Student: At the heart of this site is a leucine on a helix of the target, a bacterial rhodanese domain-containing protein. The binder is an antibody Fv, numbered sequentially along each chain.

The target sequence is: MKLGYTDVYCFRGGIPEWRSFSYPMVVNEASMKMRIKKLKPKKLAKLMKKTDIFVVDVRPKDFKRDSSFIIGSIHCPLLDLTERYHEFPKDKQIVLTDWAMRQSPLAAKYLINEGYPVIGVLKGGIERWKHDNLPVENR

The starting design is: VH: QVQLVQSGAEVKKPGSSVKVSCKASGGTFSRSRFSWVRQAPGQGLEWMGGILLVFLLRNYAQKFQGRVTITADESTSTAYMELSSLRSEDTAVYYCARWIESRPGKPKEYWGRGTLVTVSS VL: DIQMTQSPSTLSASVGDRVTITCRASEGIDDSVAWYQQKPGKAPKLLIYKASTLASGVPSRFSGSRSGTEFTLTISSLQPDDFATYYCQQHASSPYTFGGGTKVEIK

Predicted structure:
């Protein structure tokens, strides 16, 4: 898979990291066609009451804006995902989240390509979850 | 075999910048994690930063934040480390290292031979 | 950042000795530790990863172990080729910090 050498990374953390690379002109058509479902916070909250959903938060280890997490979620920074994803259950539905949905779609696509049952990303991230007054815990 | 060829030794004046290259052969470049590690004369190994190409993510040791920039060019299979505002204490051998997990749980590690950067007035 | 405190800094030993080098992590890192050997003028060479797994081509006299946040590299019977400097490194969380190193010298 060629990782988003065109449009997918332009919003990551507000830093144009991939724009500073010499990118290939050809984009992988398979990764462009993969669409990730975006679950509204209240929909995800309802699903979590009915089903044992594995929620993964991919925010960086040093994310200073907010230290709160969805209750029961696993913190696996995106930087560490490629070495830690083997620890994730293959028999539970998986949802990815971050602060504002900038990075969670990348994590979702990666896990889907590795055969994990990802059902979506949290629409609007933790920011919207908190705006909707849904429960969190501090870590 | 996978090899890492680093750019040649450099002599720099304080306040200038250096950009060290690390050309990789073999393996899938875009699935690599590159690290830059330096070693001052007679000193230990110091991790400076890295780039995970799968997600185009960079992370730098706090000591170098603001002075170091790590980049990569897939078309030439080359990783770069640029260090600015050089000081005499930046005199060191700079290594690139490449971690490849072509299969889950089976990492392979490769190191360049190092690039001596000397900072003198 | 995770700190790796390595000891001793220098160790004098004879061929045939059992050598033990220790690293302590500042927080829980499971088994995410690698050990390296470095000879003068050369790049580091991976010996152990995941705390205890030998890298390809590494002699079986090298072994690694873990107790909580304390990690140990052992050389069961020191050989002439083993006089070098050894480093631990954590791989659990970026930045991937090194220990301070242990120079193993001939007695």
């Amino acid at each position: 898979m060629k990782l988003g050498y065109t449009d997918v990374y332009c919003f990551r953390g507000g830093i144009p990291e991939w724009r500073s690379f010499s990118y290939p002109m050809v984009v992988n058509e398979a990764s462009m066609k993969m669409r990730i479902k975006k679950l509204k916070p209240k929909k995800l909250a309802k699903l979590m009451k009915k089903t044992d959903i594995f929620v993964v938060d991919v925010r960086p280890k040093d994310f200073k804006r907010d230290s709160s997490f969805i209750i029961g979620s696993i913190h696996c920074p995106l930087l560490d995902l490629t070495e830690r994803y083997h620890e994730f259950p293959k028999d539970k539905q998986i949802v990815l989240t971050d602060w504002a949905m900038r990075q969670s779609p990348l994590a979702a696509k990666y896990l889907i390509n590795e055969g994990y049952p990802v059902i979506g990303v949290l629409k609007g991230g933790i920011e919207r979850w908190k705006h909707d007054n849904l429960p969190v815990e501090n870590r | 075999q996978v090899q890492l060829v680093q750019s040649g030794a450099e002599v720099k004046k304080p306040g200038s910048s250096v950009k060290v290259s690390c050309k990789a052969s073999g393996g899938t470049f875009s699935r690599s994690r590159f690290s830059w590690v330096r070693q001052a004369p007679g000193q230990g190994l110091e991790w400076m930063g890295g780039i995970l190409l799968v997600f185009l993510l960079r992370n730098y040791a706090q000591k170098f934040q603001g002075r170091v920039t790590i980049t990569a060019d897939e078309s030439t299979s080359t990783a770069y480390m640029e260090l600015s505002s050089l000081r005499s204490e930046d005199t060191a051998v700079y290594y690139c290292a490449r971690w490849i997990e072509s299969r889950p749980g089976k990492p392979k590690e490769y190191w360049g031979r190092g690039t001596l950067v000397t900072v003198s007035s | 950042d995770i700190q790796m405190t390595q000891s001793p800094s220098t160790l004098s030993a004879s061929v045939g000795d059992r050598v033990t080098i220790t690293c302590r992590a500042s927080e829980g890192i499971d088994d995410s530790v690698a050990w390296y050997q470095q000879k003068p003028g050369k790049a580091p060479k991976l010996l152990i990863y995941k705390a205890s797994t030998l890298a390809s081509g590494v002699p079986s006299r090298f072994s690694g172990s873990r107790s909580g946040t304390e990690f140990t590299l052992t050389i069961s019977s020191l050989q002439p080729d083993d006089f070098a400097t050894y480093y631990c490194q954590q791989h659990a969380s970026s930045p991937y910090t090194f220990g301070g190193g242990t120079k193993v010298e001939i007695k």

How should I picture that leucine, the target's Leu79?

Tutor: It meets heavy Leu52 and Leu57 of CDR-H2, while heavy Arg33 hydrogen-bonds to its backbone. Every structure and effect on binding here is a model's prediction, presumably a reasonable guess, but never a measurement. We compare each candidate with the incumbent, the best design so far.

Student: Consider light Ser93→Ile, in CDR-L3. Does it raise, lower or preserve predicted binding?

Tutor: It lowers it sharply. Ser93 only grazes the target's Lys61, and with isoleucine the complex cannot be placed reliably. A branched, greasy side chain may suit this polar edge poorly, but so faint a contact hardly explains the loss.

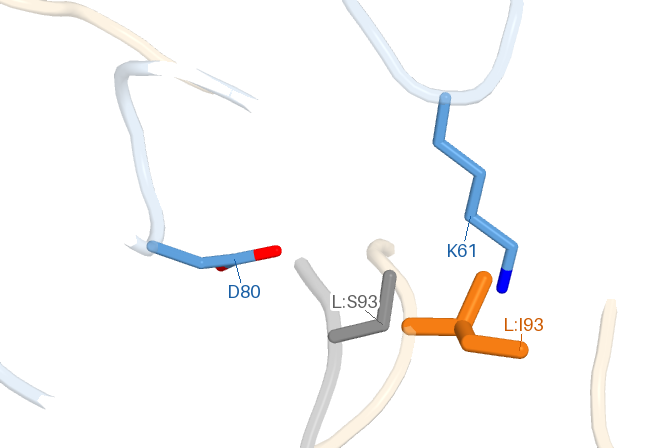
Light Ser93→Ile, overlaid on the earlier pose near Lys61 and Asp80, with the old side chain gray, the new one orange and target residues blue. Each close-up shows one of several predicted models, with close polar atoms joined by dashes; a bond that most other predictions lack is treated as absent in the text.

Student: Do heavy Leu57→Arg and light Ser94→Asp together bring stronger predicted binding?

Tutor: No, it weakens greatly. Leu57 rests against the target's Leu78 and Leu79, and Ser94 brushes Leu79. The candidate has no dependable pose. Charges beside those leucines are probably unwelcome, though either substitution could be responsible.

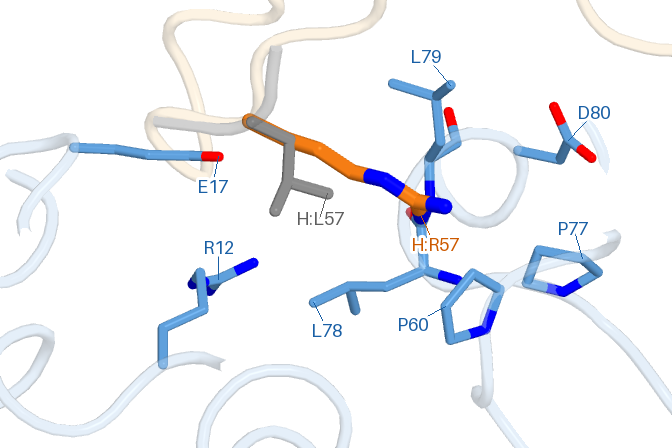
Heavy Leu57→Arg, overlaid on the earlier pose, with target residues including Leu78 and Leu79.

Student: Is the heavy Phe55→Ala candidate modelled as a tighter or looser binder?

Tutor: Far looser. The ring lies against the target's Leu78, Leu81, Thr82, Leu106 and Tyr110. Alanine's methyl group presumably leaves that hydrophobic patch unfilled, and no convincing arrangement emerges.

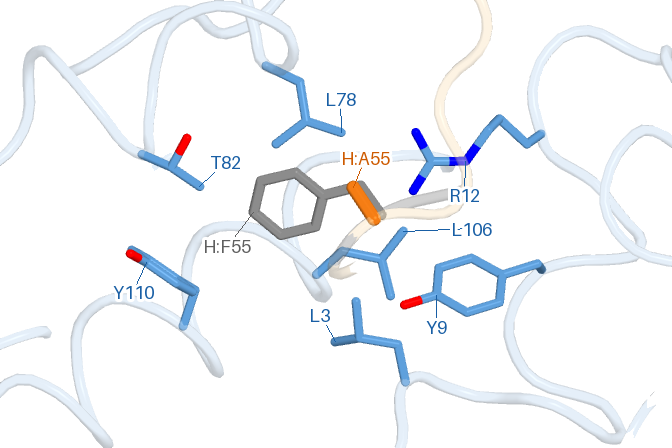
Heavy Phe55→Ala, overlaid on the earlier pose, with target residues including Leu78, Leu106 and Tyr110.

Student: With heavy Arg58→Asn, is predicted binding tightened or loosened?

Tutor: Seemingly neither. Arginine leans on the target's Phe21, whereas asparagine just reaches Thr6. The pose shifts, and heavy Leu52 picks up the target's Thr82. The Phe21 contact looks dispensable, and the starting design stays.

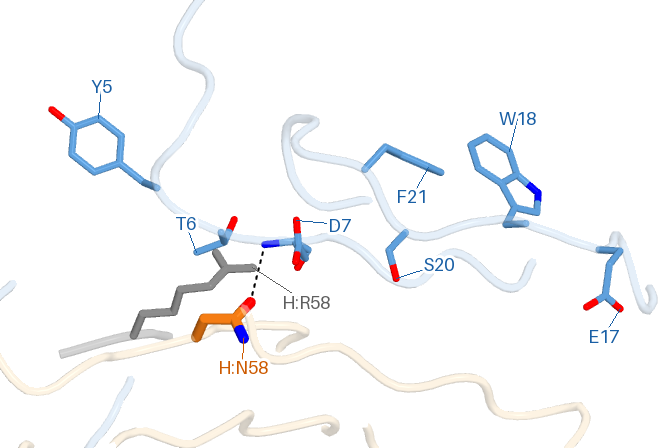
Heavy Arg58→Asn, with target residues including Thr6 and Phe21.

Student: Consider heavy Leu52→Lys with light Ser94→Asn. What happens to computed binding?

Tutor: It falls steeply. Leu52 sits against the target's Leu79, which Ser94 skims, and the new pair leaves the pose uncertain. Burying lysine's charge there would be costly, but its effect cannot be separated from the asparagine's.

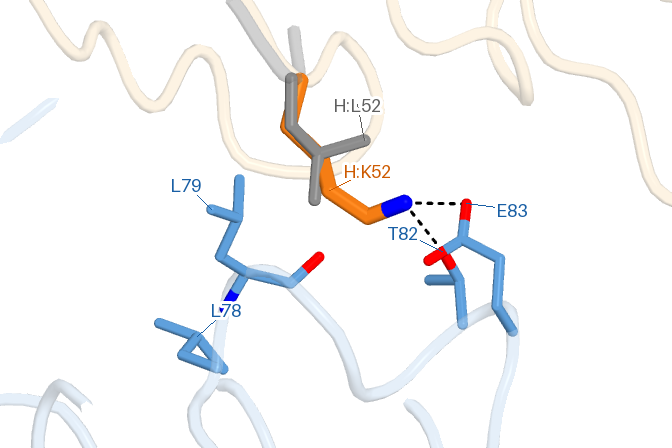
Heavy Leu52→Lys beside the target's Leu78, Leu79, Thr82 and Glu83.

Student: Does heavy Arg33→Ile, in CDR-H1, strengthen predicted binding?

Tutor: No, it becomes much weaker. Besides its hydrogen bond to the target's Leu79 backbone, Arg33 forms a salt bridge with Glu83. Isoleucine's side chain can do neither, which likely explains why no trustworthy pose remains.

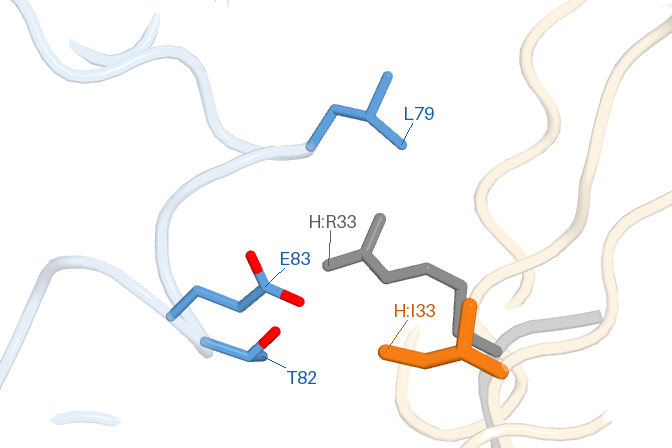
Heavy Arg33→Ile, overlaid on the earlier pose, near the target's Leu79, Thr82 and Glu83.

Student: Is light Ala92→Asp expected to bind more tightly or more loosely than the incumbent?

Tutor: More tightly. Alanine has no lasting contact, while aspartate forms a salt bridge with the target's Lys61. The pose adjusts, and heavy Leu52 gains the target's Thr82. Pairing that loop's positive charge plausibly adds an anchor. This candidate becomes the incumbent.

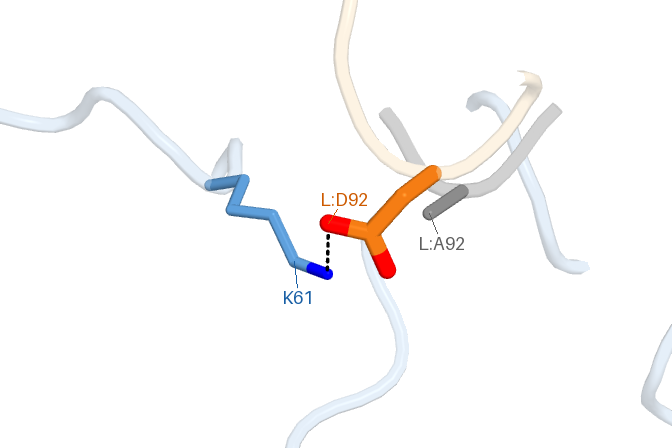
Light Ala92→Asp beside the target's Lys61, with the old binder overlaid on the new pose.

Student: With heavy Arg58→Ala, does modelled binding tighten or loosen?

Tutor: Apparently neither. In this incumbent Arg58 has no consistent contact, and alanine has none either, although the pose moves. As with asparagine, little seems to depend on this side chain. We keep Arg58.

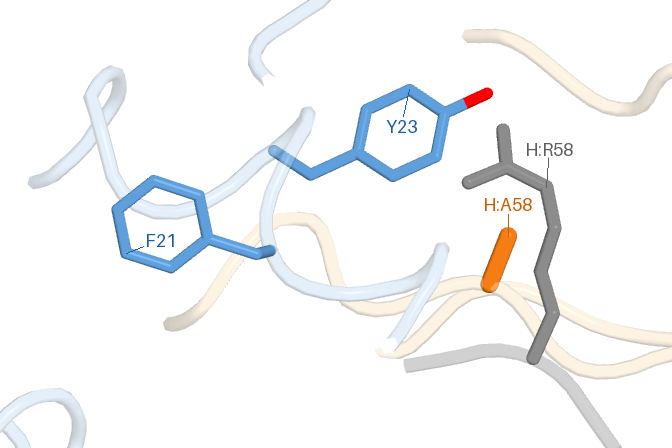
Heavy Arg58→Ala near the target's Phe21 and Tyr23.

Student: Consider heavy Leu57→Asp. Is predicted binding raised, lowered or preserved?

Tutor: Lowered drastically. Leucine covers the target's Leu78 and Leu79, and with aspartate the complex finds no reliable fit. This substitution stands alone, and together with the arginine candidate it suggests that nonpolar surface here tolerates charge poorly.

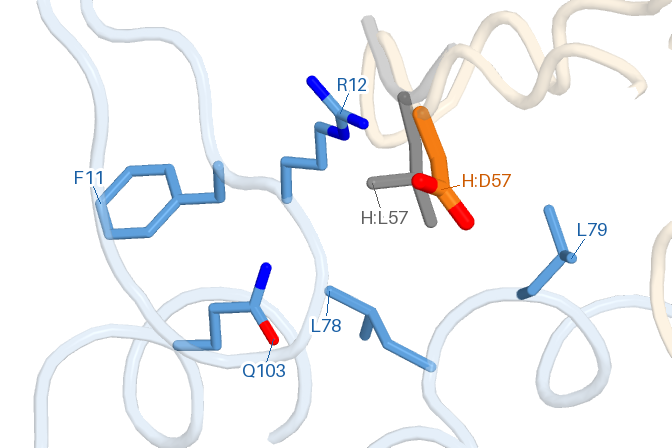
Heavy Leu57→Asp, overlaid on the earlier pose, with target residues including Leu78 and Leu79.

Student: Do heavy Phe55→Tyr and light Ser94→Thr give stronger computed binding?

Tutor: No, far weaker. Phe55 occupies the target's hydrophobic patch and Ser94 grazes Leu79, but the candidate's placement is unreliable. Tyrosine's hydroxyl may lack room or a partner, although threonine's extra methyl could also matter.

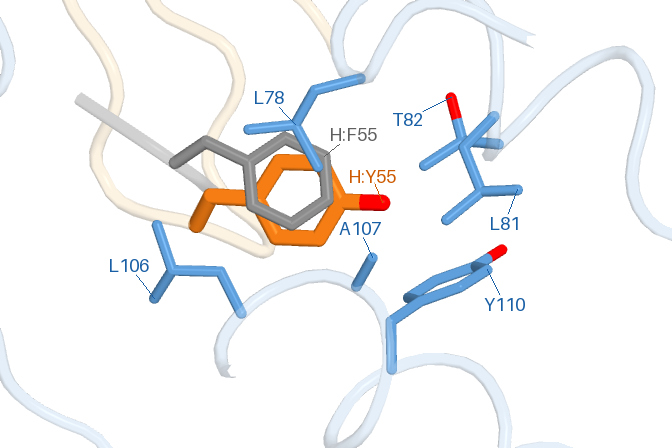
Heavy Phe55→Tyr, with target residues including Leu78, Leu81, Leu106 and Tyr110.

Student: Is heavy Leu56→Ile a tighter or looser binder in the predictions?

Tutor: Neither; it roughly matches the incumbent, which stays. Leucine lies against the target's Tyr23, and after a shift in pose isoleucine meets Met25. One hydrophobic contact appears to replace another.

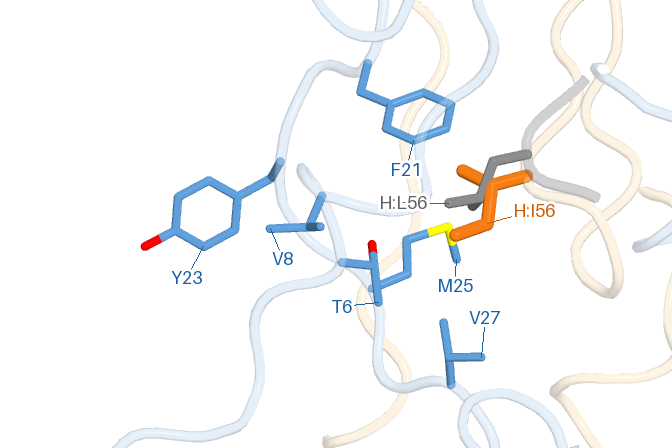
Heavy Leu56→Ile, with target residues including Tyr23 and Met25.

Student: With light Ser32→Arg, in CDR-L1, is predicted binding tightened or loosened?

Tutor: Tightened, by the look of it. Serine makes no steady contact, but arginine lies along the target's Arg84 despite their like charges. The pose shifts, and heavy Glu101 gains a hydrogen bond to the target's His86. Arginines can stack, so the new contacts may outweigh the repulsion. This is our new incumbent.

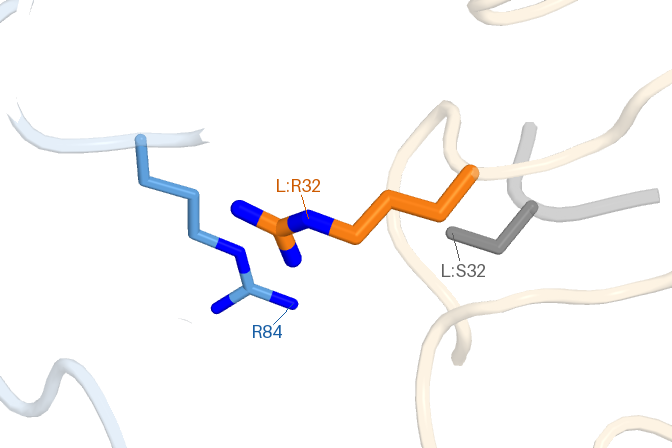
Light Ser32→Arg beside the target's Arg84.

Student: Consider light Tyr96→Arg. Does it raise, lower or preserve modelled binding?

Tutor: It preserves it. Tyrosine skims the target's Leu79 and Asp80, whereas arginine forms a salt bridge with Glu83. As the pose moves, however, heavy Trp99 and Glu101 lose their hydrogen bonds to the target's Glu83 and His86, respectively. Gain and losses may cancel, and Tyr96 stays.

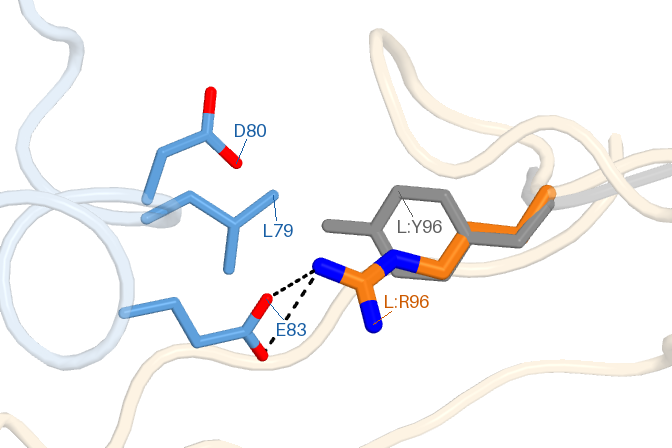
Light Tyr96→Arg near the target's Leu79, Asp80 and Glu83.

Student: Do heavy Arg103→Pro and light Gly28→Met bring stronger predicted binding?

Tutor: Yes, and both are carried forward. Gly28 only brushes the target's Lys61, while Arg103 and both new residues lack steady contacts. In the shifted pose, heavy Pro104 gains the target's Tyr85, and heavy Glu101 presses against Glu83, charge notwithstanding. Heavy Phe55 loses Thr82, and the Trp99 and Glu101 hydrogen bonds disappear. Proline might stiffen CDR-H3, but the contacts give no clear explanation, and neither substitution can take the credit alone.

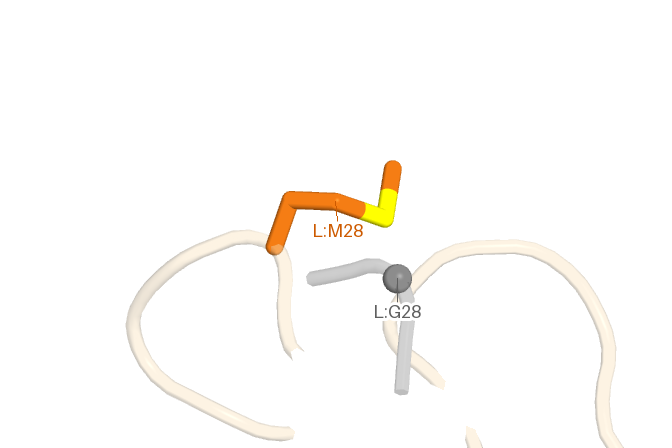
Light Gly28→Met, with no target residue close enough to draw.

Student: Is heavy Arg31→Lys predicted to be tighter or looser than this incumbent?

Tutor: Neither; it is about level. Arg31 now scarcely reaches the target's Glu114, while lysine forms a salt bridge with it, and a shift brings heavy Leu57 against the target's Trp18. Perhaps water competes for that charge pair, leaving little gain. Arg31 stays.

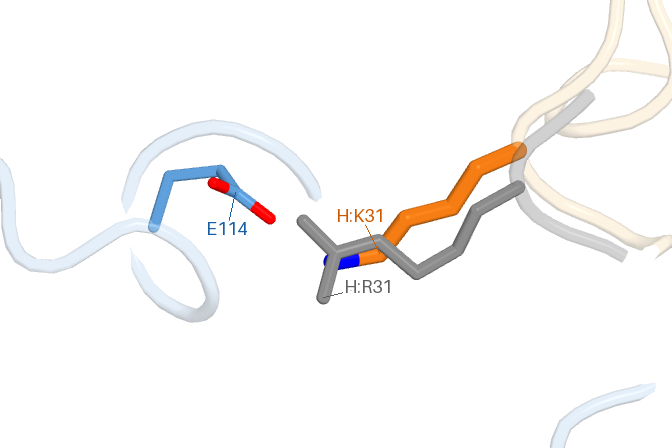
Heavy Arg31→Lys beside the target's Glu114.

Student: With heavy Pro104→Arg, is computed binding tightened or loosened?

Tutor: Loosened, it appears. Proline nestles against the target's Tyr85 and His86, while arginine merely grazes His86. The pose shifts, and light Asp92 loses a backbone hydrogen bond to the target's Lys61. Light Asp30 and Arg32 gain salt bridges to the target's Arg84 and Glu87, and heavy Phe55 regains Thr82, yet these seemingly cannot replace the compact ring's fit.

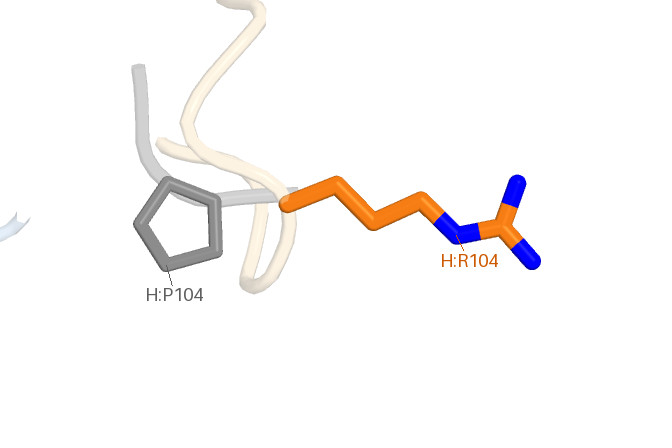
Heavy Pro104→Arg, with the old binder overlaid on the new pose and no target residue close enough to draw.

Student: Consider heavy Arg31→Lys with heavy Glu101→Val. What happens to predicted binding?

Tutor: It drops. Lys31 misses even arginine's faint contact with the target's Glu114. Valine removes the like-charge pairing with Glu83, but only brushes Thr82, Glu83 and His86. Heavy Val54 and Phe55 gain Thr82 as the pose moves, while heavy Pro104 loses Tyr85 and light Asp92 its backbone bond to Lys61. Since Lys31 alone changes little, valine is the likelier cause, perhaps through poorer packing.

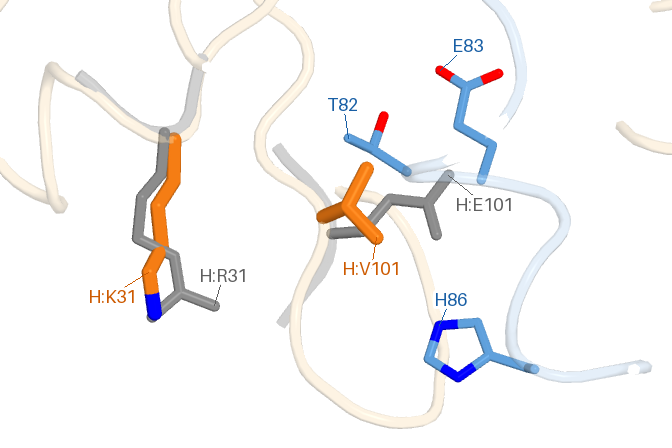
Heavy Glu101→Val and Arg31→Lys, with the target's Thr82, Glu83 and His86, and the old binder overlaid on the new pose.

Student: Which design comes out best overall?

Tutor: The one carrying light Gly28→Met, Ser32→Arg and Ala92→Asp, plus heavy Arg103→Pro. It is predicted to bind far better than the start, with a confidently modelled interface.

Its sequence is: VH: QVQLVQSGAEVKKPGSSVKVSCKASGGTFSRSRFSWVRQAPGQGLEWMGGILLVFLLRNYAQKFQGRVTITADESTSTAYMELSSLRSEDTAVYYCARWIESPPGKPKEYWGRGTLVTVSS VL: DIQMTQSPSTLSASVGDRVTITCRASEMIDDRVAWYQQKPGKAPKLLIYKASTLASGVPSRFSGSRSGTEFTLTISSLQPDDFATYYCQQHDSSPYTFGGGTKVEIK

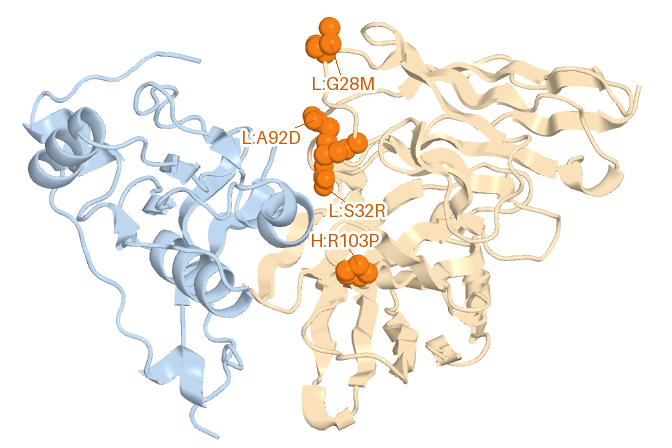
The whole final complex, with the target pale blue, the binder pale orange and side chains that differ from the start as orange spheres.

Student: So what does this target want from a binder?

Tutor: The predictions favor a hydrophobic CDR-H2, with heavy Phe55 against the target's Leu78, Leu81, Leu106 and Tyr110, and heavy Leu52 and Leu57 around Leu79. They also favor heavy Arg33 holding the target's Leu79 backbone and Glu83, and compact heavy Pro104 against Tyr85 and His86. Heavy Glu101 seems worth keeping despite its charge.

On the light chain they favor an acid at 92 for the target's Lys61, and arginine at 32, which in the best design lies along Arg84 and pairs with Glu83. Light Lys50 pairs with the target's Glu87. Heavy 31, 56 and 58 tolerate the replacements tried singly.

They disfavor shrinking heavy Phe55, putting charge against the target's leucines, and isoleucine at heavy 33 or light 93. Light Ser94 remains unresolved, since it never changes alone. An extra salt bridge is no guarantee of better predicted binding, especially when it comes at the cost of existing contacts.